Designing a minibinder against a GrpB family protein

The target is a GrpB family protein from Actinomycetes. Its binding site combines strands, helices and loops, with charged side chains interspersed among hydrophobic patches.

Target sequence: MSLEVVAWSPDWAVRFEEVAEVLRGAVADIPGARVEHVGSTSVPGLAAKPILDIDVIVEREHVPEAVGALERVGYVHRGDLGVADREAFHAPDTAPRRHVYVCVAGTMNVRNHLAVRDVLRRDEGLREAYADVKRALADDPAMDMDVYLAGKSAVVQEVLRASGEFTDDELLAIHRLNDPSA

Starting binder, 74 residues: MENLDIKLLSQRAEGNVIRFRFRLPDGREYEVEVGPPFTFEVPLEDEEVAEFLAEYVENALDAIDHQLMPPNVR

Folding the sequences together gives this model.
Amino acid sequence: MSLEVVAWSPDWAVRFEEVAEVLRGAVADIPGARVEHVGSTSVPGLAAKPILDIDVIVEREHVPEAVGALERVGYVHRGDLGVADREAFHAPDTAPRRHVYVCVAGTMNVRNHLAVRDVLRRDEGLREAYADVKRALADDPAMDMDVYLAGKSAVVQEVLRASGEFTDDELLAIHRLNDPSA
Amino acid sequence: MENLDIKLLSQRAEGNVIRFRFRLPDGREYEVEVGPPFTFEVPLEDEEVAEFLAEYVENALDAIDHQLMPPNVR
Repeated sequence: MSLEVVAWSPDWAVRFEEVAEVLRGAVADIPGARVEHVGSTSVPGLAAKPILDIDVIVEREHVPEAVGALERVGYVHRGDLGVADREAFHAPDTAPRRHVYVCVAGTMNVRNHLAVRDVLRRDEGLREAYADVKRALADDPAMDMDVYLAGKSAVVQEVLRASGEFTDDELLAIHRLNDPSA
Repeated sequence: MENLDIKLLSQRAEGNVIRFRFRLPDGREYEVEVGPPFTFEVPLEDEEVAEFLAEYVENALDAIDHQLMPPNVR
């Protein structure tokens, strides 16, 4: 299933809140649980594929309870699918299409998702730079994966640095993780 | 949708693609090839298996895109 990148739609925020109401209800008894809209659909003005990204953020000791809560409202648990500190789910419907994760508070998954969202929401210049890089990479008929990954890595590093939430050592570690030669 | 017996065999960036290799519930090996800009197809007749593979690959690509996972997983 391949979806096209489209102009940002305020409908995405409305659909997020409808999904979030169900998820928040499901995790209401879990102390500190949060439901956050992340990814490009969470950034007004940023073109994106119309698939919502949603993080259900809990303390580590509550992950099993959060998984059970999502299952009770129709989500099918897929496991971490190779990504530490988050659990992936198959949603019970496609209205809207969405990626839902149960994530561990304070981990790099959550810190990264929230930092990127928050910077791109507040900084029009970086939002436009991010969008321009993605467009240029997508439109290049000679593109290869190493060039694609390096270009995306460079702009994401600029966004993460602008957040002020990461140390230089953390930014370096993130950069090295994306180096296909490592 | 039930838990499927699908195992990731490898995830490798090779040339201009990322290749995900899986063992399917029927024992076949199946490859999903992801090209830039993170496009792929899973043209399997078994919709349930195809959907699982697509979700697996999309989850990995989100992690790579957010710099939470390397394109190669050993």

The binder's helix runs past target Arg78, Leu81, Arg86 and His90, while a binder loop lies against target Met145, Tyr148 and Leu149. All structures and outcomes here are computed, and none has been tested experimentally. Each variant is compared with the baseline, the best design so far, and its mutations are carried forward only if it does better.

1. P70W puts tryptophan in the binder's C-terminal loop, where Pro70 rests on target Leu177. Predicted binding is about the same. Trp70 finds no steady partner, which suggests that the proline's contact contributes little.

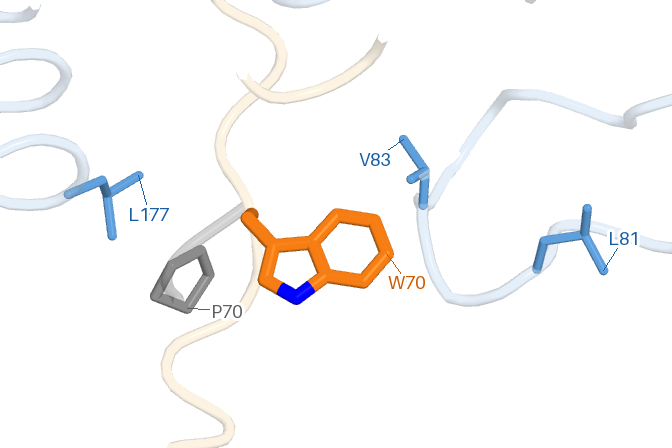
P70W near target Leu81, Val83 and Leu177, with the old side chain in gray, the new one in orange and target residues in blue. These views use one predicted model apiece and draw its polar contacts as dashes; a bond that most other predictions lack is treated as absent in the text.

2. N59H replaces a helix asparagine that touches target Leu81 and hydrogen-bonds to target Arg86 and the Asp80 backbone. The modelled interface holds level. His59 meets target Leu81, His99 and Tyr101 and hydrogen-bonds to the tyrosine, apparently an even trade for the lost bonds.

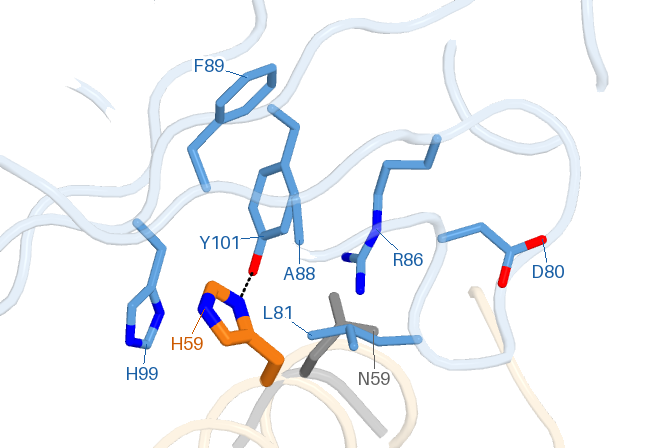
N59H among target Asp80, Leu81, Arg86, His99 and Tyr101.

3. Y56F removes the hydroxyl from binder Tyr56, a helix residue lying against target Leu81. Predicted binding hardly changes. Phenylalanine keeps that contact, so the hydroxyl seems dispensable.

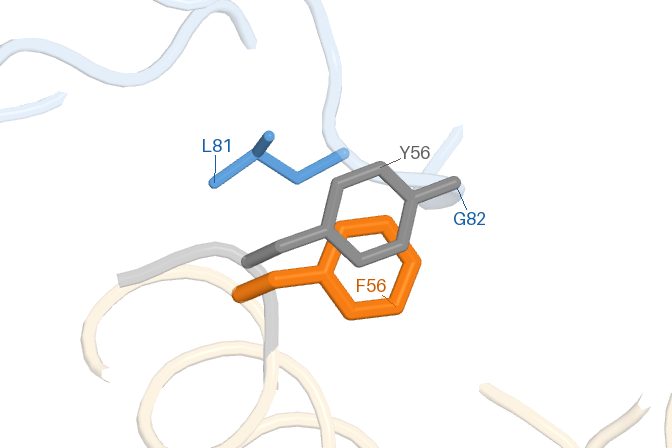
Y56F beside target Leu81 and Gly82.

4. Q67G removes a side chain just past the binder's helix. Gln67 touches target Ser153, Val156, Ile174 and Asn178, and hydrogen-bonds to target Gln157 and the Ser153 backbone. Predicted binding is stronger, and this becomes the baseline. Gly67 only grazes the target, so the contacts do not explain the gain. Glycine may relieve crowding or let the chain turn more easily out of the helix.

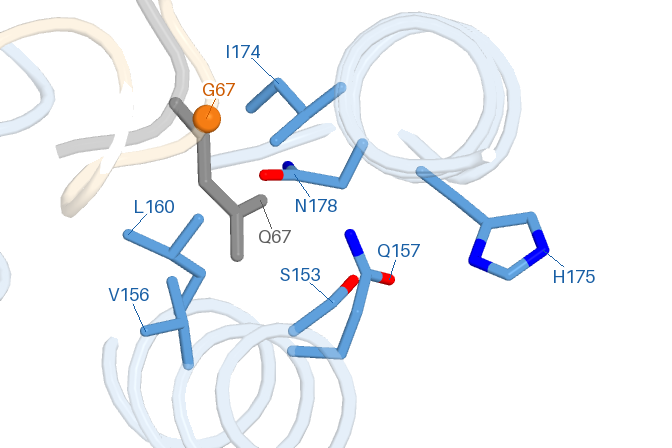
Q67G near target Ser153, Val156, Gln157, Ile174 and Asn178.

5. M1Y places an aromatic ring at the binder's N-terminus, where methionine brushes target Val76. The modelled interface deteriorates. Tyr1 makes only glancing contact with target Val76 and His90, leaving no clear structural reason for the decline.

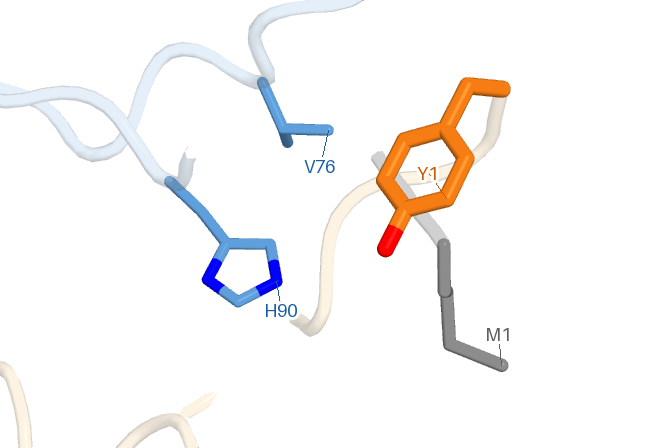
M1Y near target Val76 and His90, with the old binder overlaid on the new pose.

6. M1D, I64Q and G67F alter lightly engaged binder residues: Met1 skims target Val76, Ile64 in the helix skims target Leu149 and Asn178, and Gly67 skims target Ile174, Leu177 and Asn178. Together they weaken predicted binding. Asp1 has no stable contact, Gln64 settles on target Leu149, and Phe67 presses against target Lys152 and Val156. Binder Phe40 loses a backbone hydrogen bond to target Ser2. Restoring bulk at position 67 may undo glycine's benefit, but that effect is not isolated.

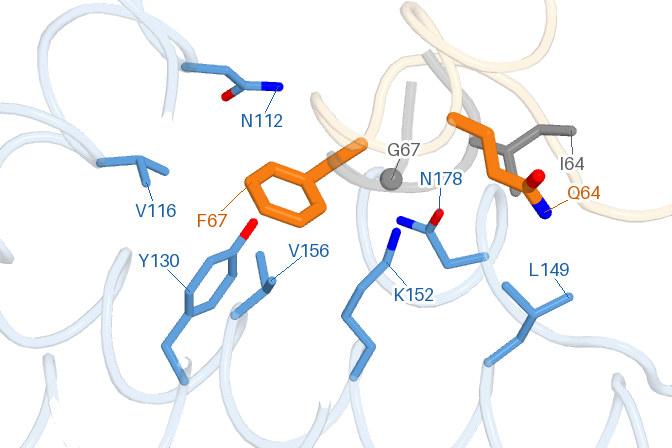
G67F and I64Q near target Leu149, Lys152, Val156 and Asn178.

7. E51D, I64P and D65E all fall in the binder's helix. Glu51 grazes target His90, Ile64 grazes target Leu149 and Asn178, and Asp65 forms a salt bridge with target Lys152. Predicted binding is weaker, and the pose shifts. Asp51 contacts target His90 and Pro64 meets target Lys152, while Glu65 pairs with target Lys134 but approaches the like-charged target Asp53. That repulsion could contribute, as could proline's inability to donate a helical hydrogen bond.

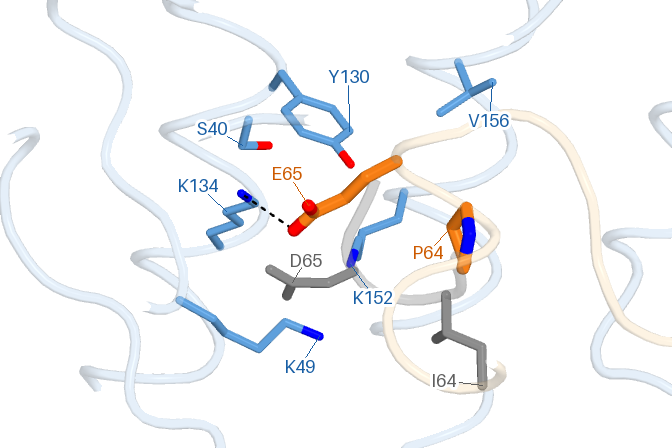
D65E and I64P near target Ser40, Tyr130, Lys134 and Lys152, with the old binder overlaid on the new pose.

8. Y56L exchanges the binder ring lying on target Leu81 for a branched aliphatic side chain. The modelled interface is of similar quality. Leu56 preserves the contact, suggesting that it does not require an aromatic ring.

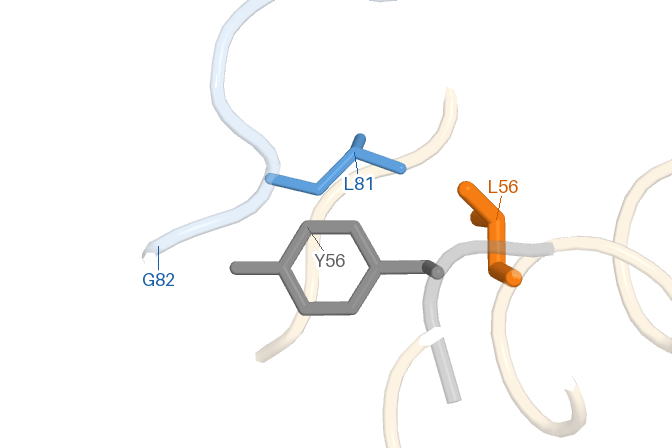
Y56L next to target Leu81 and Gly82.

9. P37D replaces a binder loop proline that lightly touches target Ala138. The modelled interface improves, and the mutation joins Q67G in the baseline. Asp37 sits more fully against Ala138 and hydrogen-bonds to target Tyr148 through both backbone and side chain. Unlike proline, aspartate offers a backbone NH and a polar side chain, which plausibly suit the tyrosine's hydroxyl.

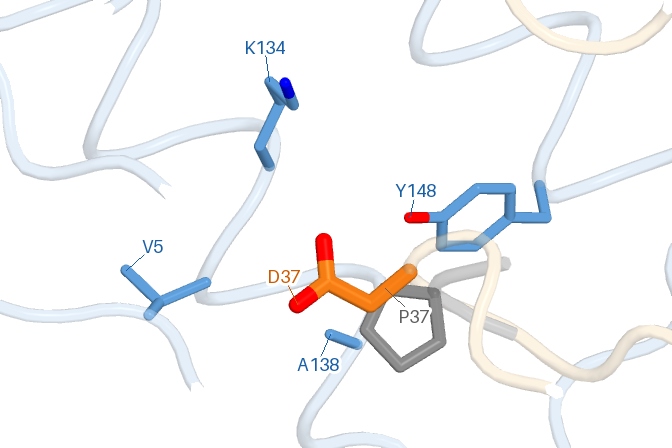
P37D near target Lys134, Ala138 and Tyr148.

10. F38Y, Y56H and N59H span the binder's loop and helix. Phe38 lies on target Tyr148 and Leu149, its backbone bonded to target Lys49. Tyr56 touches target Leu81, and Asn59 hydrogen-bonds to target Asp80, Leu81 and Arg86. Predicted binding strengthens, so all three enter the baseline. Tyr38 trades Leu149 for target Lys152, His56 stays on Leu81, and His59 fits against target Leu81, Ala88, His99 and Tyr101, hydrogen-bonding to the last. Binder Asn3 also gains hydrogen bonds to target His77 and Arg78. This variant alone cannot show which mutation matters.

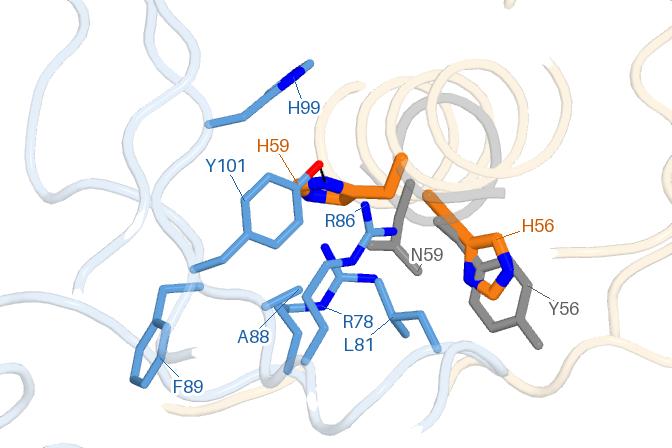
N59H and Y56H among target Leu81, Arg86, Ala88, His99 and Tyr101.

11. P70K introduces a positive charge where binder Pro70 meets target Leu177. Predicted binding is essentially unchanged. Lysine keeps the contact, probably through its hydrocarbon stem, and gains no salt bridge.

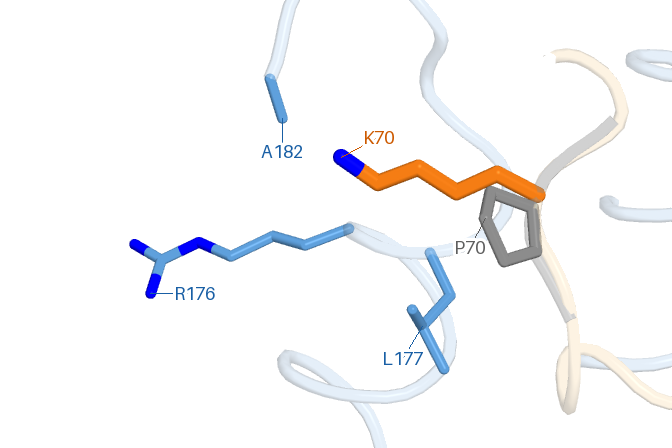
P70K near target Arg176, Leu177 and Ala182.

12. E41Q neutralizes binder Glu41, a loop residue resting on the target's Met1. The result is weaker predicted binding. Gln41 scarcely reaches that methionine, and binder Met1, Asn3 and Tyr38 lose their packing against target Val76, Arg78 and Lys152, respectively. The negative charge may help hold the target's N-terminus, although no salt bridge is seen.

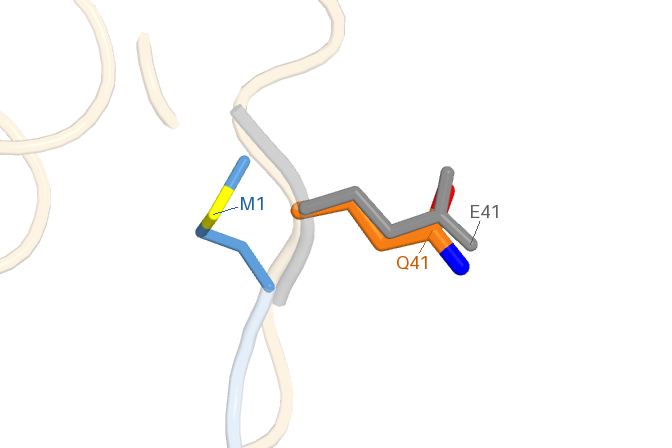
E41Q beside target Met1.

13. Y38F restores phenylalanine where binder Tyr38 touches target Tyr148 and Lys152 and makes a backbone hydrogen bond to target Lys49. The modelled interface deteriorates. Phe38 returns from Lys152 to target Leu149 and loses the Lys49 bond, while neighbouring Asp37 loses its backbone bond to Tyr148. This isolates the hydroxyl as useful in this baseline, perhaps because it helps position the loop.

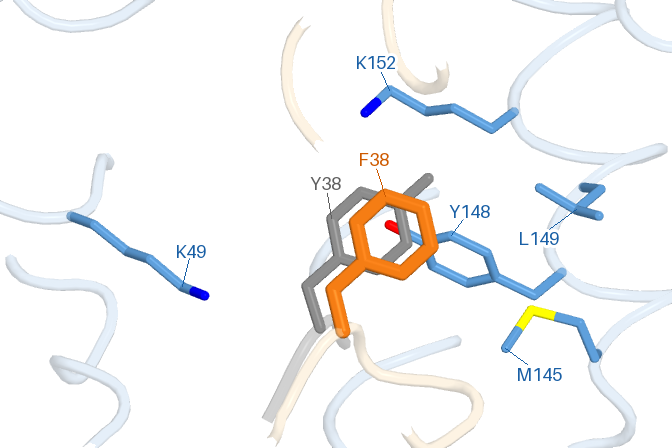
Y38F among target Lys49, Tyr148, Leu149 and Lys152.

14. E2N, D37N and H66R make the binder more positive. Glu2 brushes target Val76, Asp37 engages target Ala138 and Tyr148, and helix residue His66 nestles against target Asn112, His113 and Val116. Predicted binding weakens. Asn2 only grazes target Arg78, Asn37 lacks the Tyr148 bond, and Arg66 gives up Val116 and a side-chain hydrogen bond to Asn112. The losses at either 37 or 66 could be responsible.

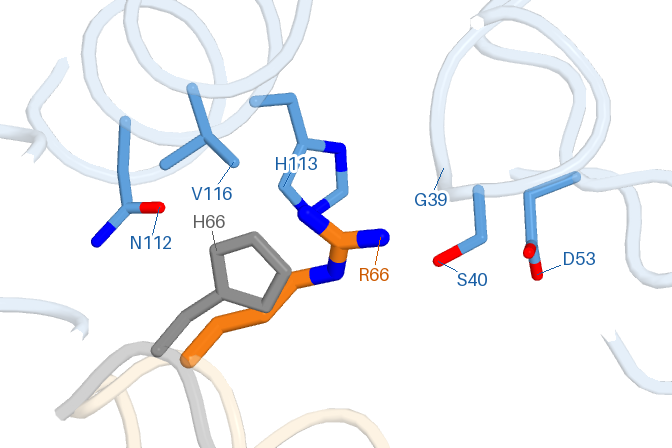
H66R near target Asp53, Asn112, His113 and Val116.

15. Y38F and E41N are combined with F52W in the helix. Binder Tyr38 contacts target Lys49, Tyr148 and Lys152, Glu41 contacts target Met1, and Phe52 lies against target Arg78 and His90. The modelled interface deteriorates with this combination. Trp52 keeps its partners and adds target Val76, but Phe38 loses Lys152 and Asn41 loosens from the methionine. Those losses echo variants 12 and 13, so tryptophan need not be at fault.

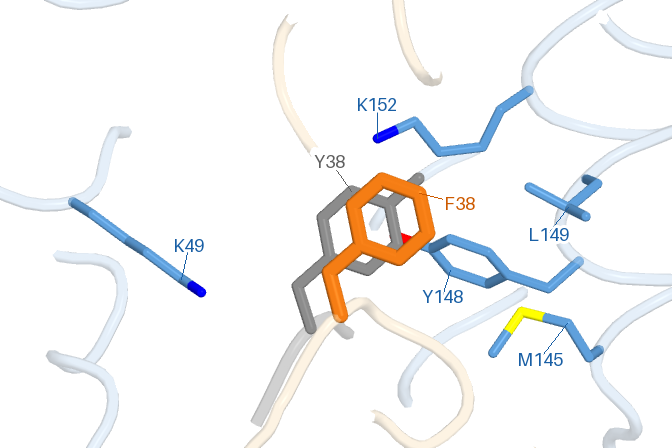
Y38F near target Lys49, Met145, Tyr148, Leu149 and Lys152.

16. V17E adds a carboxylate to the binder's second strand, where valine just reaches target Met145. Predicted binding stays much as it was. Glu17 is equally peripheral, which probably explains the tolerance.

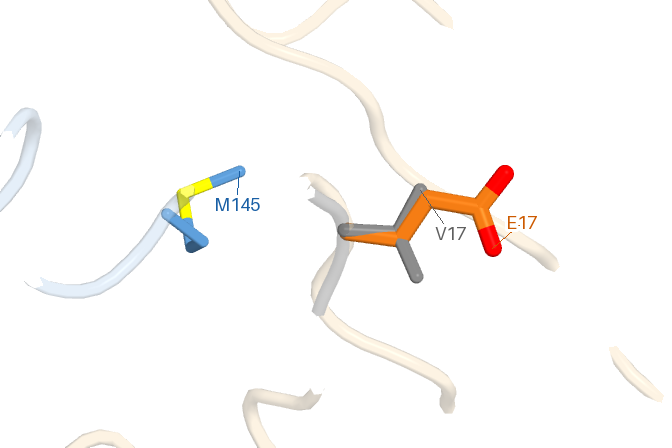
V17E beside target Met145.

17. P70R substitutes arginine for the binder proline on target Leu177. The modelled interface is comparable to the baseline's. Like lysine, arginine maintains the contact with no apparent benefit from its charge.

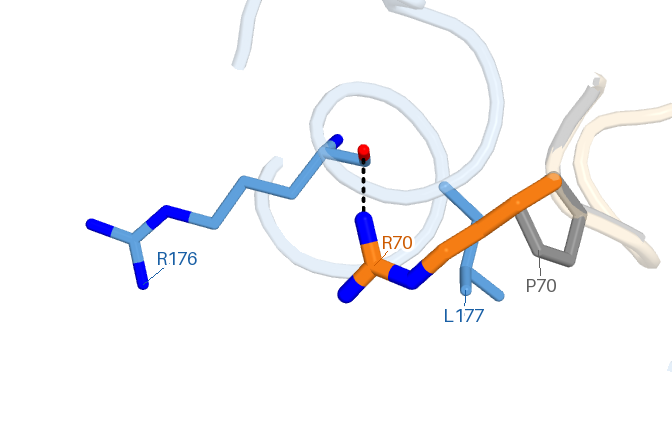
P70R near target Arg176 and Leu177.

18. E2Y, V42T and P70W change separate binder loops. Glu2 and Val42 lightly touch target Val76 and Met1, respectively, and Pro70 rests on target Leu177. Predicted binding is far weaker. Tyr2 bonds through its backbone to target Arg78, Thr42 remains marginal, and Trp70 spreads across target Leu177 through Pro180. Meanwhile, binder Asn3 loses its bond to target His77, and binder Tyr38 leaves target Lys152. Since P70W alone is neutral in variant 1, the other mutations or the changed context may be responsible, but the contacts do not explain so large a drop.

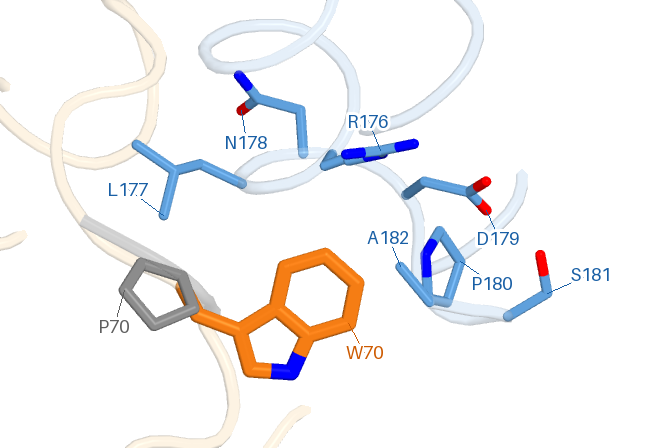
P70W alongside target Leu177, Asn178, Asp179 and Pro180.

The best design is variant 10, carrying P37D, F38Y, Y56H, N59H and Q67G. Its predicted binding is far stronger than the starting binder's, and its interface is modelled with confidence.

Final sequence: MENLDIKLLSQRAEGNVIRFRFRLPDGREYEVEVGPDYTFEVPLEDEEVAEFLAEHVEHALDAIDHGLMPPNVR

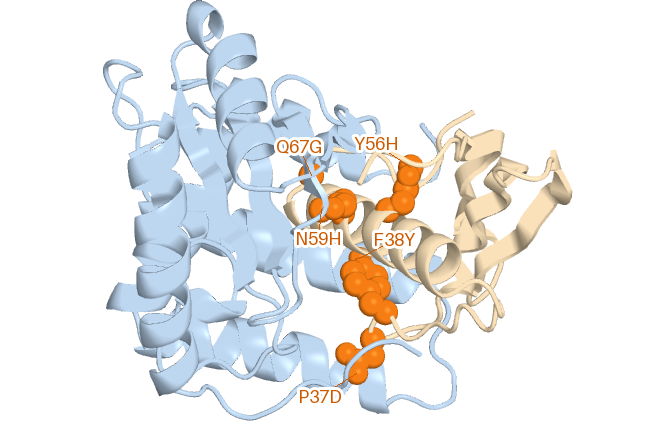
The final complex, with the target in pale blue, the binder in pale orange and side chains that differ from the start as orange spheres.

The predictions favor a binder loop seated against target Tyr148. Single mutations support aspartate over proline at binder position 37, tyrosine over phenylalanine at 38, and glutamate over glutamine at 41, beside the target's N-terminus. Just beyond the helix, they favor glycine at 67, even though glutamine makes more contact.

Along the helix, the favored design pairs binder Glu55, Glu58, Asp62 and Asp65 with target Arg78, Arg97, Arg86 and Lys152, respectively. Binder Phe52 lies on target Arg78 and His90, and binder His66 bonds to target Asn112, though none of these binder residues is tested alone. Position 56 accepts several side chains that can rest on target Leu81, and 59 accepts asparagine or histidine. Binder positions 17 and 70 tolerate the single mutations tried without gaining from them.

The predictions argue against tyrosine at binder position 1, and against removing the hydroxyl at 38 or the charge at 41. With less certainty, because the evidence comes from combined mutations, they also discourage proline at 64, a longer acid at 65, arginine at 66, a bulky ring at 67, and E2Y together with V42T and P70W.